# Swapping side chains on a minibinder for an Enterococcus DUF5085 protein

The starting design is a 94-residue minibinder that lays its first and third helices against a DUF5085 domain-containing protein from Enterococcus.

Target sequence: MKIEKRPLYMKNLISFTKEIHPSDWEKGLTTLEVLELEDGLYQTGPLFFSIKDVPDNEEKAFTFYMPINWTTEFPPELTTVAFIDELSIDEAVLLRQADNEDNFLSARKLIDKYAEEEQLILDEETFVVCIEAYGEYILDIYVPIKDVI

Starting binder: NLSAEEEDEERIEAPSFALFKLLIAIAQFAWDEDQPKAERMAELEEFEEQLEEIEADIETIKDEEARASLMNSLERVKAYLEEQRAEVEASPNN

Co-folded model of the target and the binder:
């Protein structure tokens, strides 16, 4: 495993947020994949999600994202999903979990330890980019850097 | 009053939006498996009614290419909804 600093940049995203148990993370991705049943809509980049802790709750706030080929206009009446023109994180701490299906929450702890050693102030949100390889997911875990001590 | 071009655009956009909204609702329904079977069956019936209304609206579209494209999407959503119904019908009663 290697920890490094890299940007995260994504455009034209459909997203939705749901409080779930972390073990249900794949359901969020499959929910987004159904949207490709619309003729002419397709995924243009990797699926990803973000996680925020919910105080005193085993469930966490997940936001799931799918980059798509569509233009940016959804009707304003659509409230169950959001469209995001651009998600731009100029600098984040990255850890890749390539050989292990251990959860991204333990990866966050390793990133936190790295940030402490490097005197970085991290955001509370954890981003997990899901790269399909060999019938499985490779997980790239990004945590945005808010500041340097 | 709308022009002929504006009337056609509205005719295409409304069913397209309705179909996309329905697809999102079905996807979220498929996620929430904890509801009692009777409630899930009732929700499926509502989705099926909405799909029939959307199909009727699509059939009024004059532009053949737009109509065919929307019917393609509708048929795919219909197949997905049928899969959801089969799964719920096979599930145990709660």

The binder's first helix supplies most of the contact. Its Phe20 sits among target Ile14, Leu35, Trp70, Phe74 and Leu78, its Leu23 covers Val34, Leu35 and Leu37, and its Trp31 lies near Phe16 and Lys27. From the third helix, Ser69, Ser73 and Arg76 make polar contacts with the target's Asp39 loop.

All structures and outcomes here are computed predictions, not measurements. Each round changes the baseline, the best design so far. Swapped residues are always the binder's, and the partners they touch are the target's.

## Round 1: glutamine in place of Trp31, methionine in place of Gln35

Trp31 spreads across target Phe16, Lys18, Ile20, Lys27, Gly28, Thr31 and Phe64, while Gln35, in a loop, has no lasting partner. The pair is predicted to destabilize the complex severely, and no reliable pose emerges. Losing the broad indole surface may be costly in this setting, though neither swap is isolated.

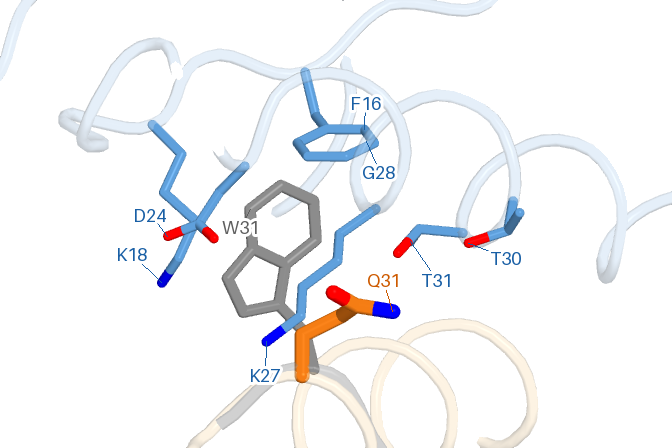
Glutamine in place of Trp31, laid onto the earlier pose near target Phe16, Lys27 and Thr31, with the old side chain gray, the new orange and the target blue. In every panel, a dashed line is a polar contact in that particular model; the text counts only contacts that most of the models share.

## Round 2: phenylalanine in place of Leu19, aspartate in place of Leu23, valine in place of Ile24, tryptophan in place of Tyr80

Leu19 grazes target Glu38, Leu23 covers Val34, Leu35 and Leu37, Ile24 meets Val81, and Tyr80 rests on Val34 and Leu37. By the model, this variant is far less likely to bind, and its placement is uncertain. Aspartate is a natural suspect, since burying a carboxylate against aliphatic side chains strips its water without compensation.

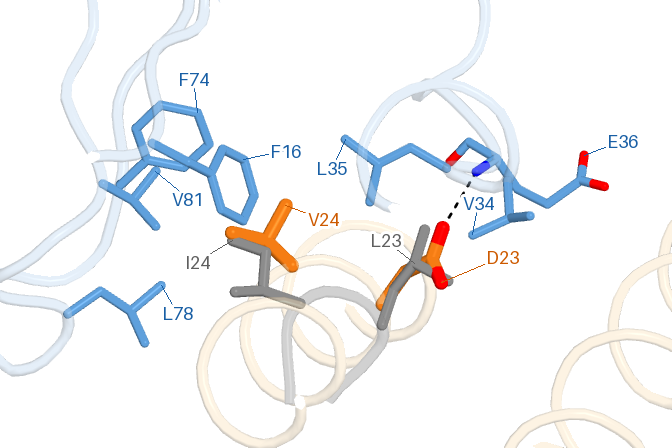
Aspartate in place of Leu23 and valine in place of Ile24, near target Val34, Leu35 and Val81.

## Round 3: phenylalanine in place of Leu19, arginine in place of Leu23, glutamine in place of Ile24, phenylalanine in place of Ala27

The first three positions have the partners just described, and Ala27 sits against target Val34. The result is a much poorer predicted binder, again without a dependable pose. Polar groups on a greasy patch, or a ring crowded into an alanine's space, could each explain it.

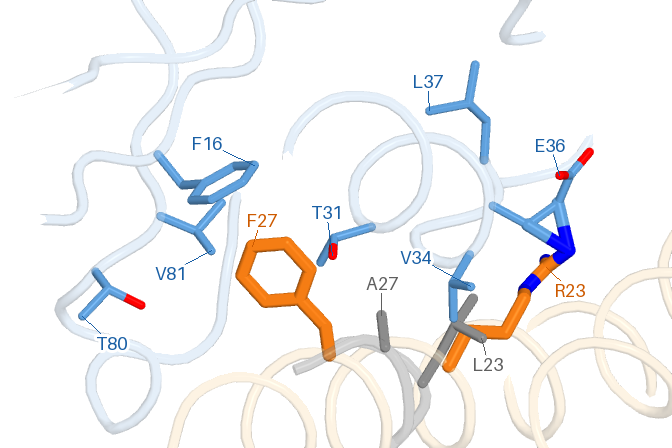
Arginine in place of Leu23 and phenylalanine in place of Ala27, near target Thr31, Val34 and Leu37.

## Round 4: tyrosine in place of Phe20, valine in place of Leu23 and of Ile24, leucine in place of Gln28

Phe20, Leu23 and Ile24 form the hydrophobic center, while Gln28 only brushes target Thr80. These swaps are predicted to destabilize the complex. Tyr20 keeps Leu35 and Trp70 and gains a hydrogen bond from its backbone to Glu38, but loses Ile14, Phe74 and Leu78. Val23 gives up Leu37, Val24 keeps Val81, and Leu28 finds Phe16. The center may be less well filled overall.

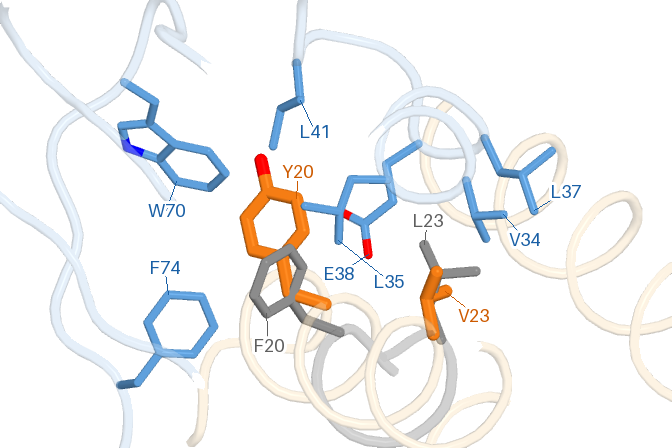
Tyrosine in place of Phe20 and valine in place of Leu23, near target Leu35, Glu38 and Trp70.

## Round 5: tyrosine in place of Phe17, glutamate in place of Lys21, phenylalanine in place of Leu23, glutamine in place of Arg76

Phe17 leans on target Pro75, Lys21 on Leu78 and Leu23 on its aliphatic patch, while Arg76 touches Leu37 and pairs with Asp39. The model rates binding as much less likely and settles on no clear arrangement. Glutamine cannot make that salt bridge, and a ring may be too bulky at 23.

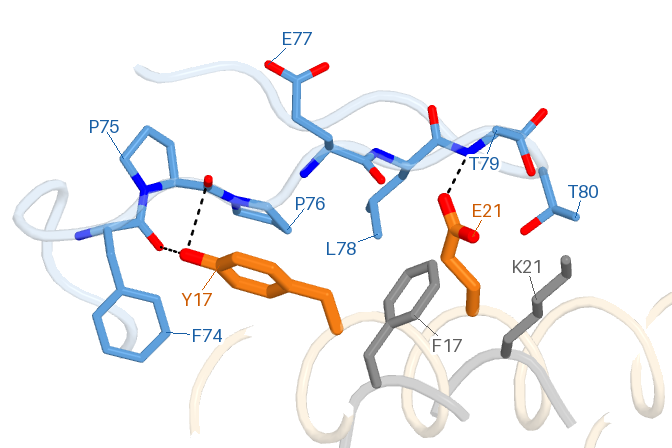
Tyrosine in place of Phe17 and glutamate in place of Lys21, near target Pro75, Glu77 and Leu78.

## Round 6: phenylalanine in place of Leu19, methionine in place of Leu23, isoleucine in place of Glu33, leucine in place of Asn72

Apart from Leu23, these are marginal: Leu19 skims target Glu38, Asn72 skims Asp39, and Glu33 has no regular partner. This is a poorer predicted binder. Met23 retains the leucine's partners and Ile33 just reaches Lys27, but Phe20 loses Leu35. Phe19 and Leu72 now press on Glu38 and Asp39, perhaps shielding those acids from water and offsetting the packing gained elsewhere.

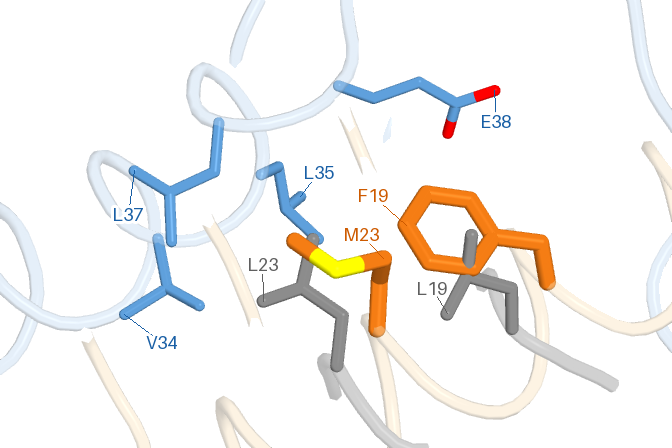
Methionine in place of Leu23 and phenylalanine in place of Leu19, near target Val34, Leu37 and Glu38.

## Round 7: alanine in place of Phe17, threonine in place of Ser73

Phe17 rests on target Pro75; Ser73 touches Glu38 and Asp39, hydrogen bonding to the latter's backbone. The two swaps are predicted to stabilize the complex and become the baseline. Thr73 keeps that bond and Glu38, Ala17 makes no persistent contact, and Phe20 again loses Leu35. The contacts do not explain the gain.

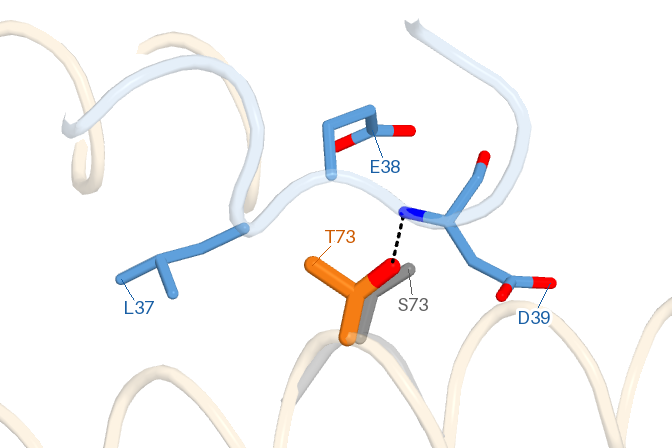
Threonine in place of Ser73, beside target Leu37, Glu38 and Asp39.

## Round 8: leucine in place of Ile24, asparagine in place of Trp31

Ile24 touches target Val81, and Trp31 still spans the surface around Phe16 and Lys27. Binding becomes less likely, by the model. Leu24 adds Leu35, while Asn31 hydrogen bonds to Thr31 and the Lys27 backbone. In this setting, those bonds may not repay the lost aromatic packing.

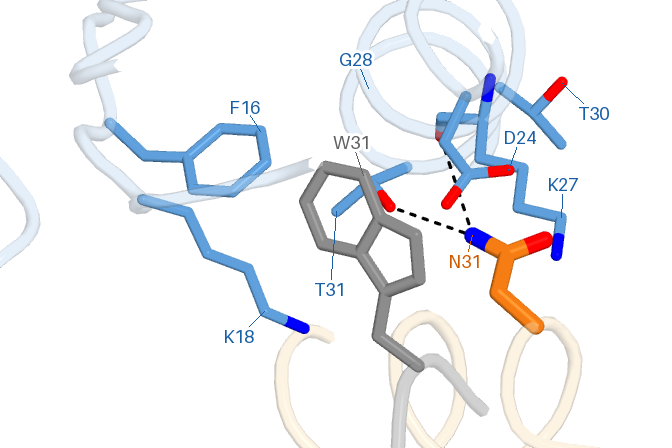
Asparagine in place of Trp31, near target Phe16, Lys27 and Thr31.

## Round 9: lysine in place of Ala17, threonine in place of Ala27, arginine in place of Trp31, methionine in place of Tyr80

Ala17 is free, Ala27 and Tyr80 share target Val34, and Trp31 lies beside Lys18 and Lys27. A far poorer predicted binder results, with no trustworthy pose. Arginine could be repelled by those lysines, and the Val34 packing may suffer too.

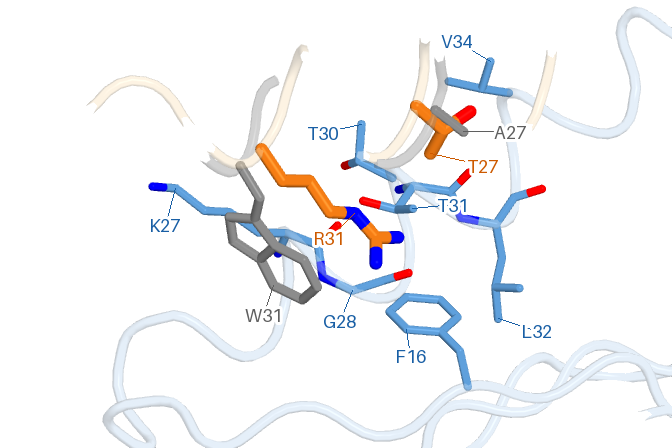
Arginine in place of Trp31 and threonine in place of Ala27, laid onto the earlier pose near target Lys27, Thr31 and Val34.

## Round 10: tyrosine in place of Phe20, glutamate in place of Gln28, phenylalanine in place of Arg76

Phe20 now touches target Glu38, Leu41, Trp70 and Phe74, and Gln28 brushes Phe16, Thr80 and Val81. Arg76 bonds to both Asp39 and the Leu37 backbone. The set is predicted to destabilize the complex. The binder shifts, placing Tyr20 among Leu35, Leu37, Phe74, Pro75 and Leu78, and Glu28 forms a salt bridge with Lys18. Phe76 still touches Leu37 but forfeits both polar links, a plausible cost.

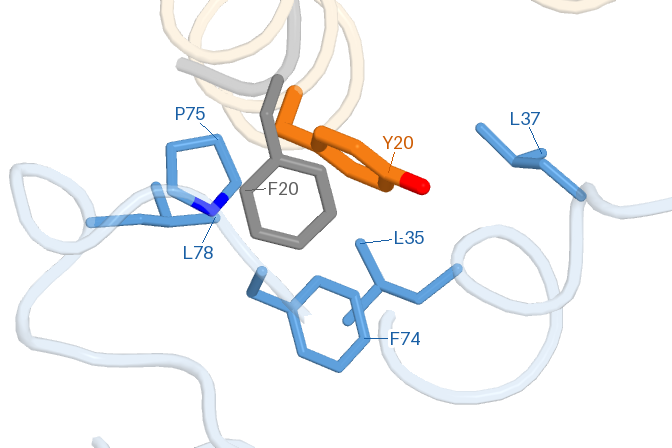
Tyrosine in place of Phe20 near target Leu37, Phe74 and Leu78, with the old binder laid onto the new pose.

## Round 11: glutamate in place of Lys21 and of Gln28, asparagine in place of Asp63, lysine in place of Arg76

Lys21 and Asp63 have no stable partners here, Gln28 grazes the target around Phe16, and Arg76 grips Leu37 and Asp39. By the model, the variant is much less likely to bind. Lys76 keeps only its packing on Leu37, Asn72 loses Asp39, and neither glutamate finds a charge partner. The loosened hold on Asp39 probably contributes.

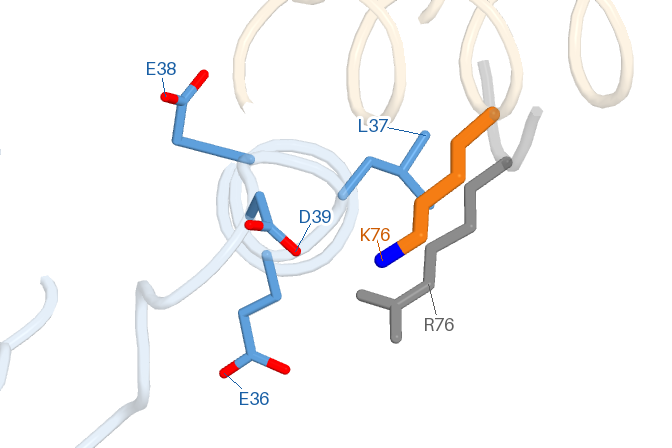
Lysine in place of Arg76, beside target Leu37, Glu38 and Asp39.

## Round 12: glycine in place of Ala17, aspartate in place of Glu33, tyrosine in place of Ser69, tryptophan in place of Tyr80

Ala17 is unengaged, Glu33 skims target Lys27, Ser69 hydrogen bonds to Asp39, and Tyr80 covers Val34 and Leu37. Together the swaps are predicted to destabilize the complex greatly, leaving the pose unresolved. Glycine may weaken the first helix, and the larger rings may crowd the third helix's contacts.

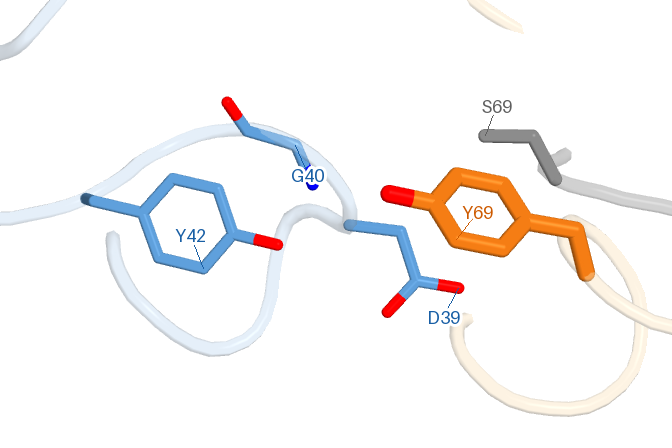
Tyrosine in place of Ser69, near target Asp39, Gly40 and Tyr42.

## Round 13: tyrosine in place of Phe20, glutamine in place of Trp31, lysine in place of Arg76

Phe20 lies by target Trp70 and Phe74, Trp31 by Phe16 and Lys27, and Arg76 holds Leu37 and Asp39. The trio makes a better predicted binder and is carried forward.

The pose shifts. Tyr20 settles against Leu37, Phe74, Pro75 and Leu78, Gln31 hydrogen bonds to Thr31 and the Lys27 backbone, and Lys76 keeps both of arginine's polar links. Binder Glu13 comes close to the like-charged target Glu77. Each swap has appeared in a losing variant, so their value seems to depend on context: here the shifted pose coexists with an intact salt bridge to Asp39.

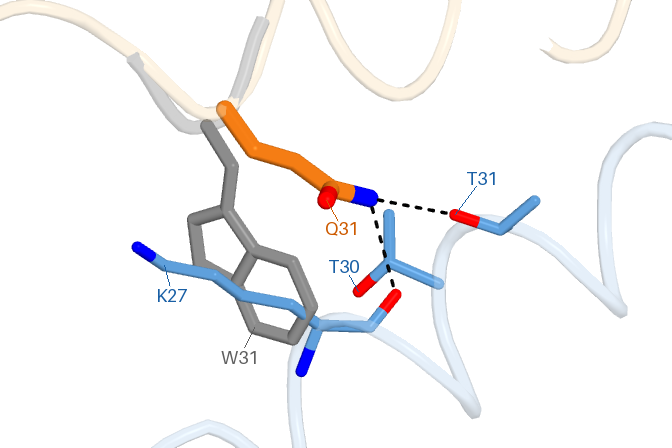
Glutamine in place of Trp31 near target Lys27, Thr30 and Thr31, with the old binder laid onto the new pose.

## Round 14: arginine in place of Ala17, tryptophan in place of Tyr20, phenylalanine in place of Leu23

Ala17 now touches target Pro75 and Glu77, while Tyr20 and Leu23 fill the hydrophobic center. The model finds binding far less likely and offers no convincing pose. All three replacements are larger, which suggests overcrowding.

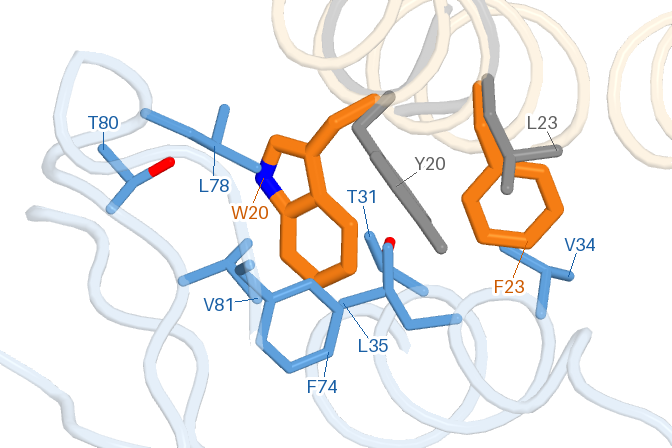
Tryptophan in place of Tyr20 and phenylalanine in place of Leu23, laid onto the earlier pose near target Val34, Leu35 and Phe74.

## Round 15: arginine in place of Glu13, threonine in place of Ser16, glutamate in place of Gln28, phenylalanine in place of Tyr80

Glu13 touches target Pro76 near Glu77, Ser16 grazes Pro75, Gln28 brushes Phe16, Lys18 and Thr31, and Tyr80 rests on Val34. These swaps are predicted to stabilize the complex, so all enter the baseline. Arg13 turns a likely repulsion into a salt bridge with Glu77, and Glu28 pairs with Lys18. Thr16 sits against Pro75, and Phe80 keeps Val34. Better charge matching is the likeliest explanation, though no swap is tested alone.

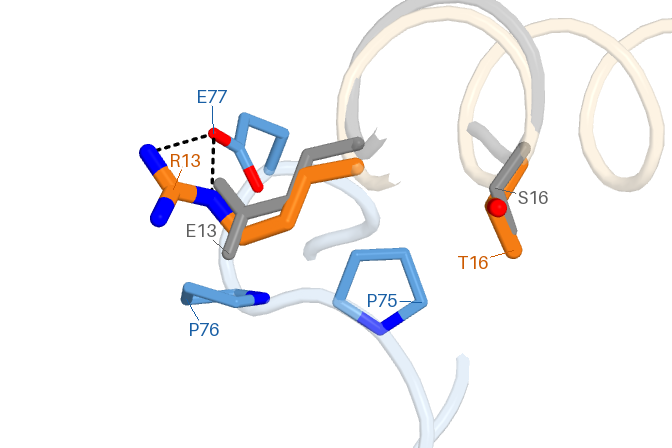
Arginine in place of Glu13 and threonine in place of Ser16, beside target Pro75, Pro76 and Glu77.

## Round 16: aspartate in place of Lys21, valine in place of Leu23, methionine in place of Phe29, alanine in place of Glu82

Lys21 lies on target Leu78 and Leu23 on Val34, Leu35 and Leu37; Phe29 and Glu82 make no sustained contact. The variant is more likely to bind, by the model, and is kept. Asp21 only skims Leu78 and Thr80, Val23 releases Leu35, and Thr73 gains Leu37, while Met29 and Ala82 stay unengaged. These small adjustments give no clear reason for the improvement.

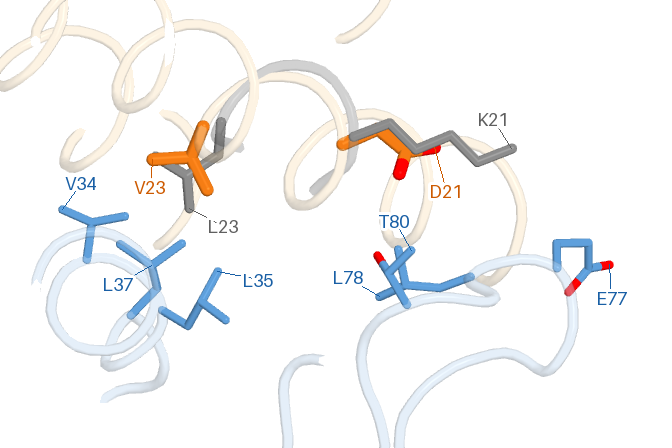
Valine in place of Leu23 and aspartate in place of Lys21, near target Val34, Leu37 and Leu78.

## What this target wants from a binder

The best design combines rounds 7, 13, 15 and 16. It is a far better predicted binder than the start, with a confidently modelled interface.

Final binder: NLSAEEEDEERIRAPTAALYDLVIAIAEMAQDEDQPKAERMAELEEFEEQLEEIEADIETIKDEEARASLMNTLEKVKAFLAEQRAEVEASPNN

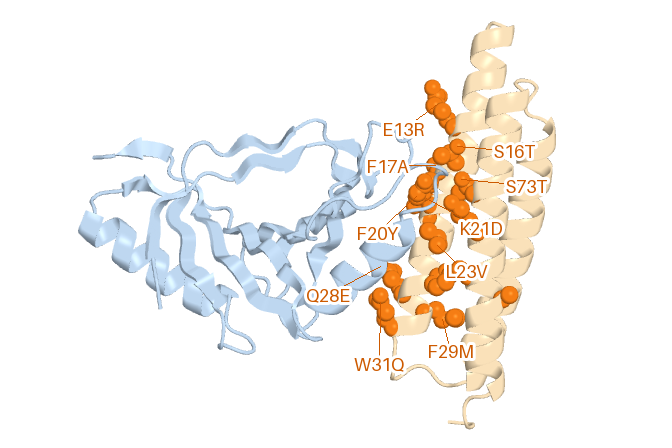
The whole final complex, with the target pale blue, the binder pale orange and side chains that differ from the start as orange spheres.

The predictions favor a hydrophobic center of moderate bulk. Binder Tyr20 sits among target Leu35, Leu37, Phe74 and Leu78, and Ile24 meets Phe16, Thr31 and Leu35. Val23, Ala27 and Phe80 surround Val34, while the small Thr16 and Ala17 fit against the Pro75 loop.

Around that center they favor matched polar partners: binder Arg13 for target Glu77, Glu28 for Lys18, and Lys76 for Asp39 and the Leu37 backbone. Asn72 adds a hydrogen bond to Asp39. In the shifted pose, Gln31 bonds to target Thr31 and the Lys27 backbone.

The changes to avoid, by the model, are a charge or ring at binder position 23, anything larger than alanine at 27, tryptophan at 20 or 80, and loss of the salt bridge from 76. Each appears only alongside other swaps, so these cautions are inferences.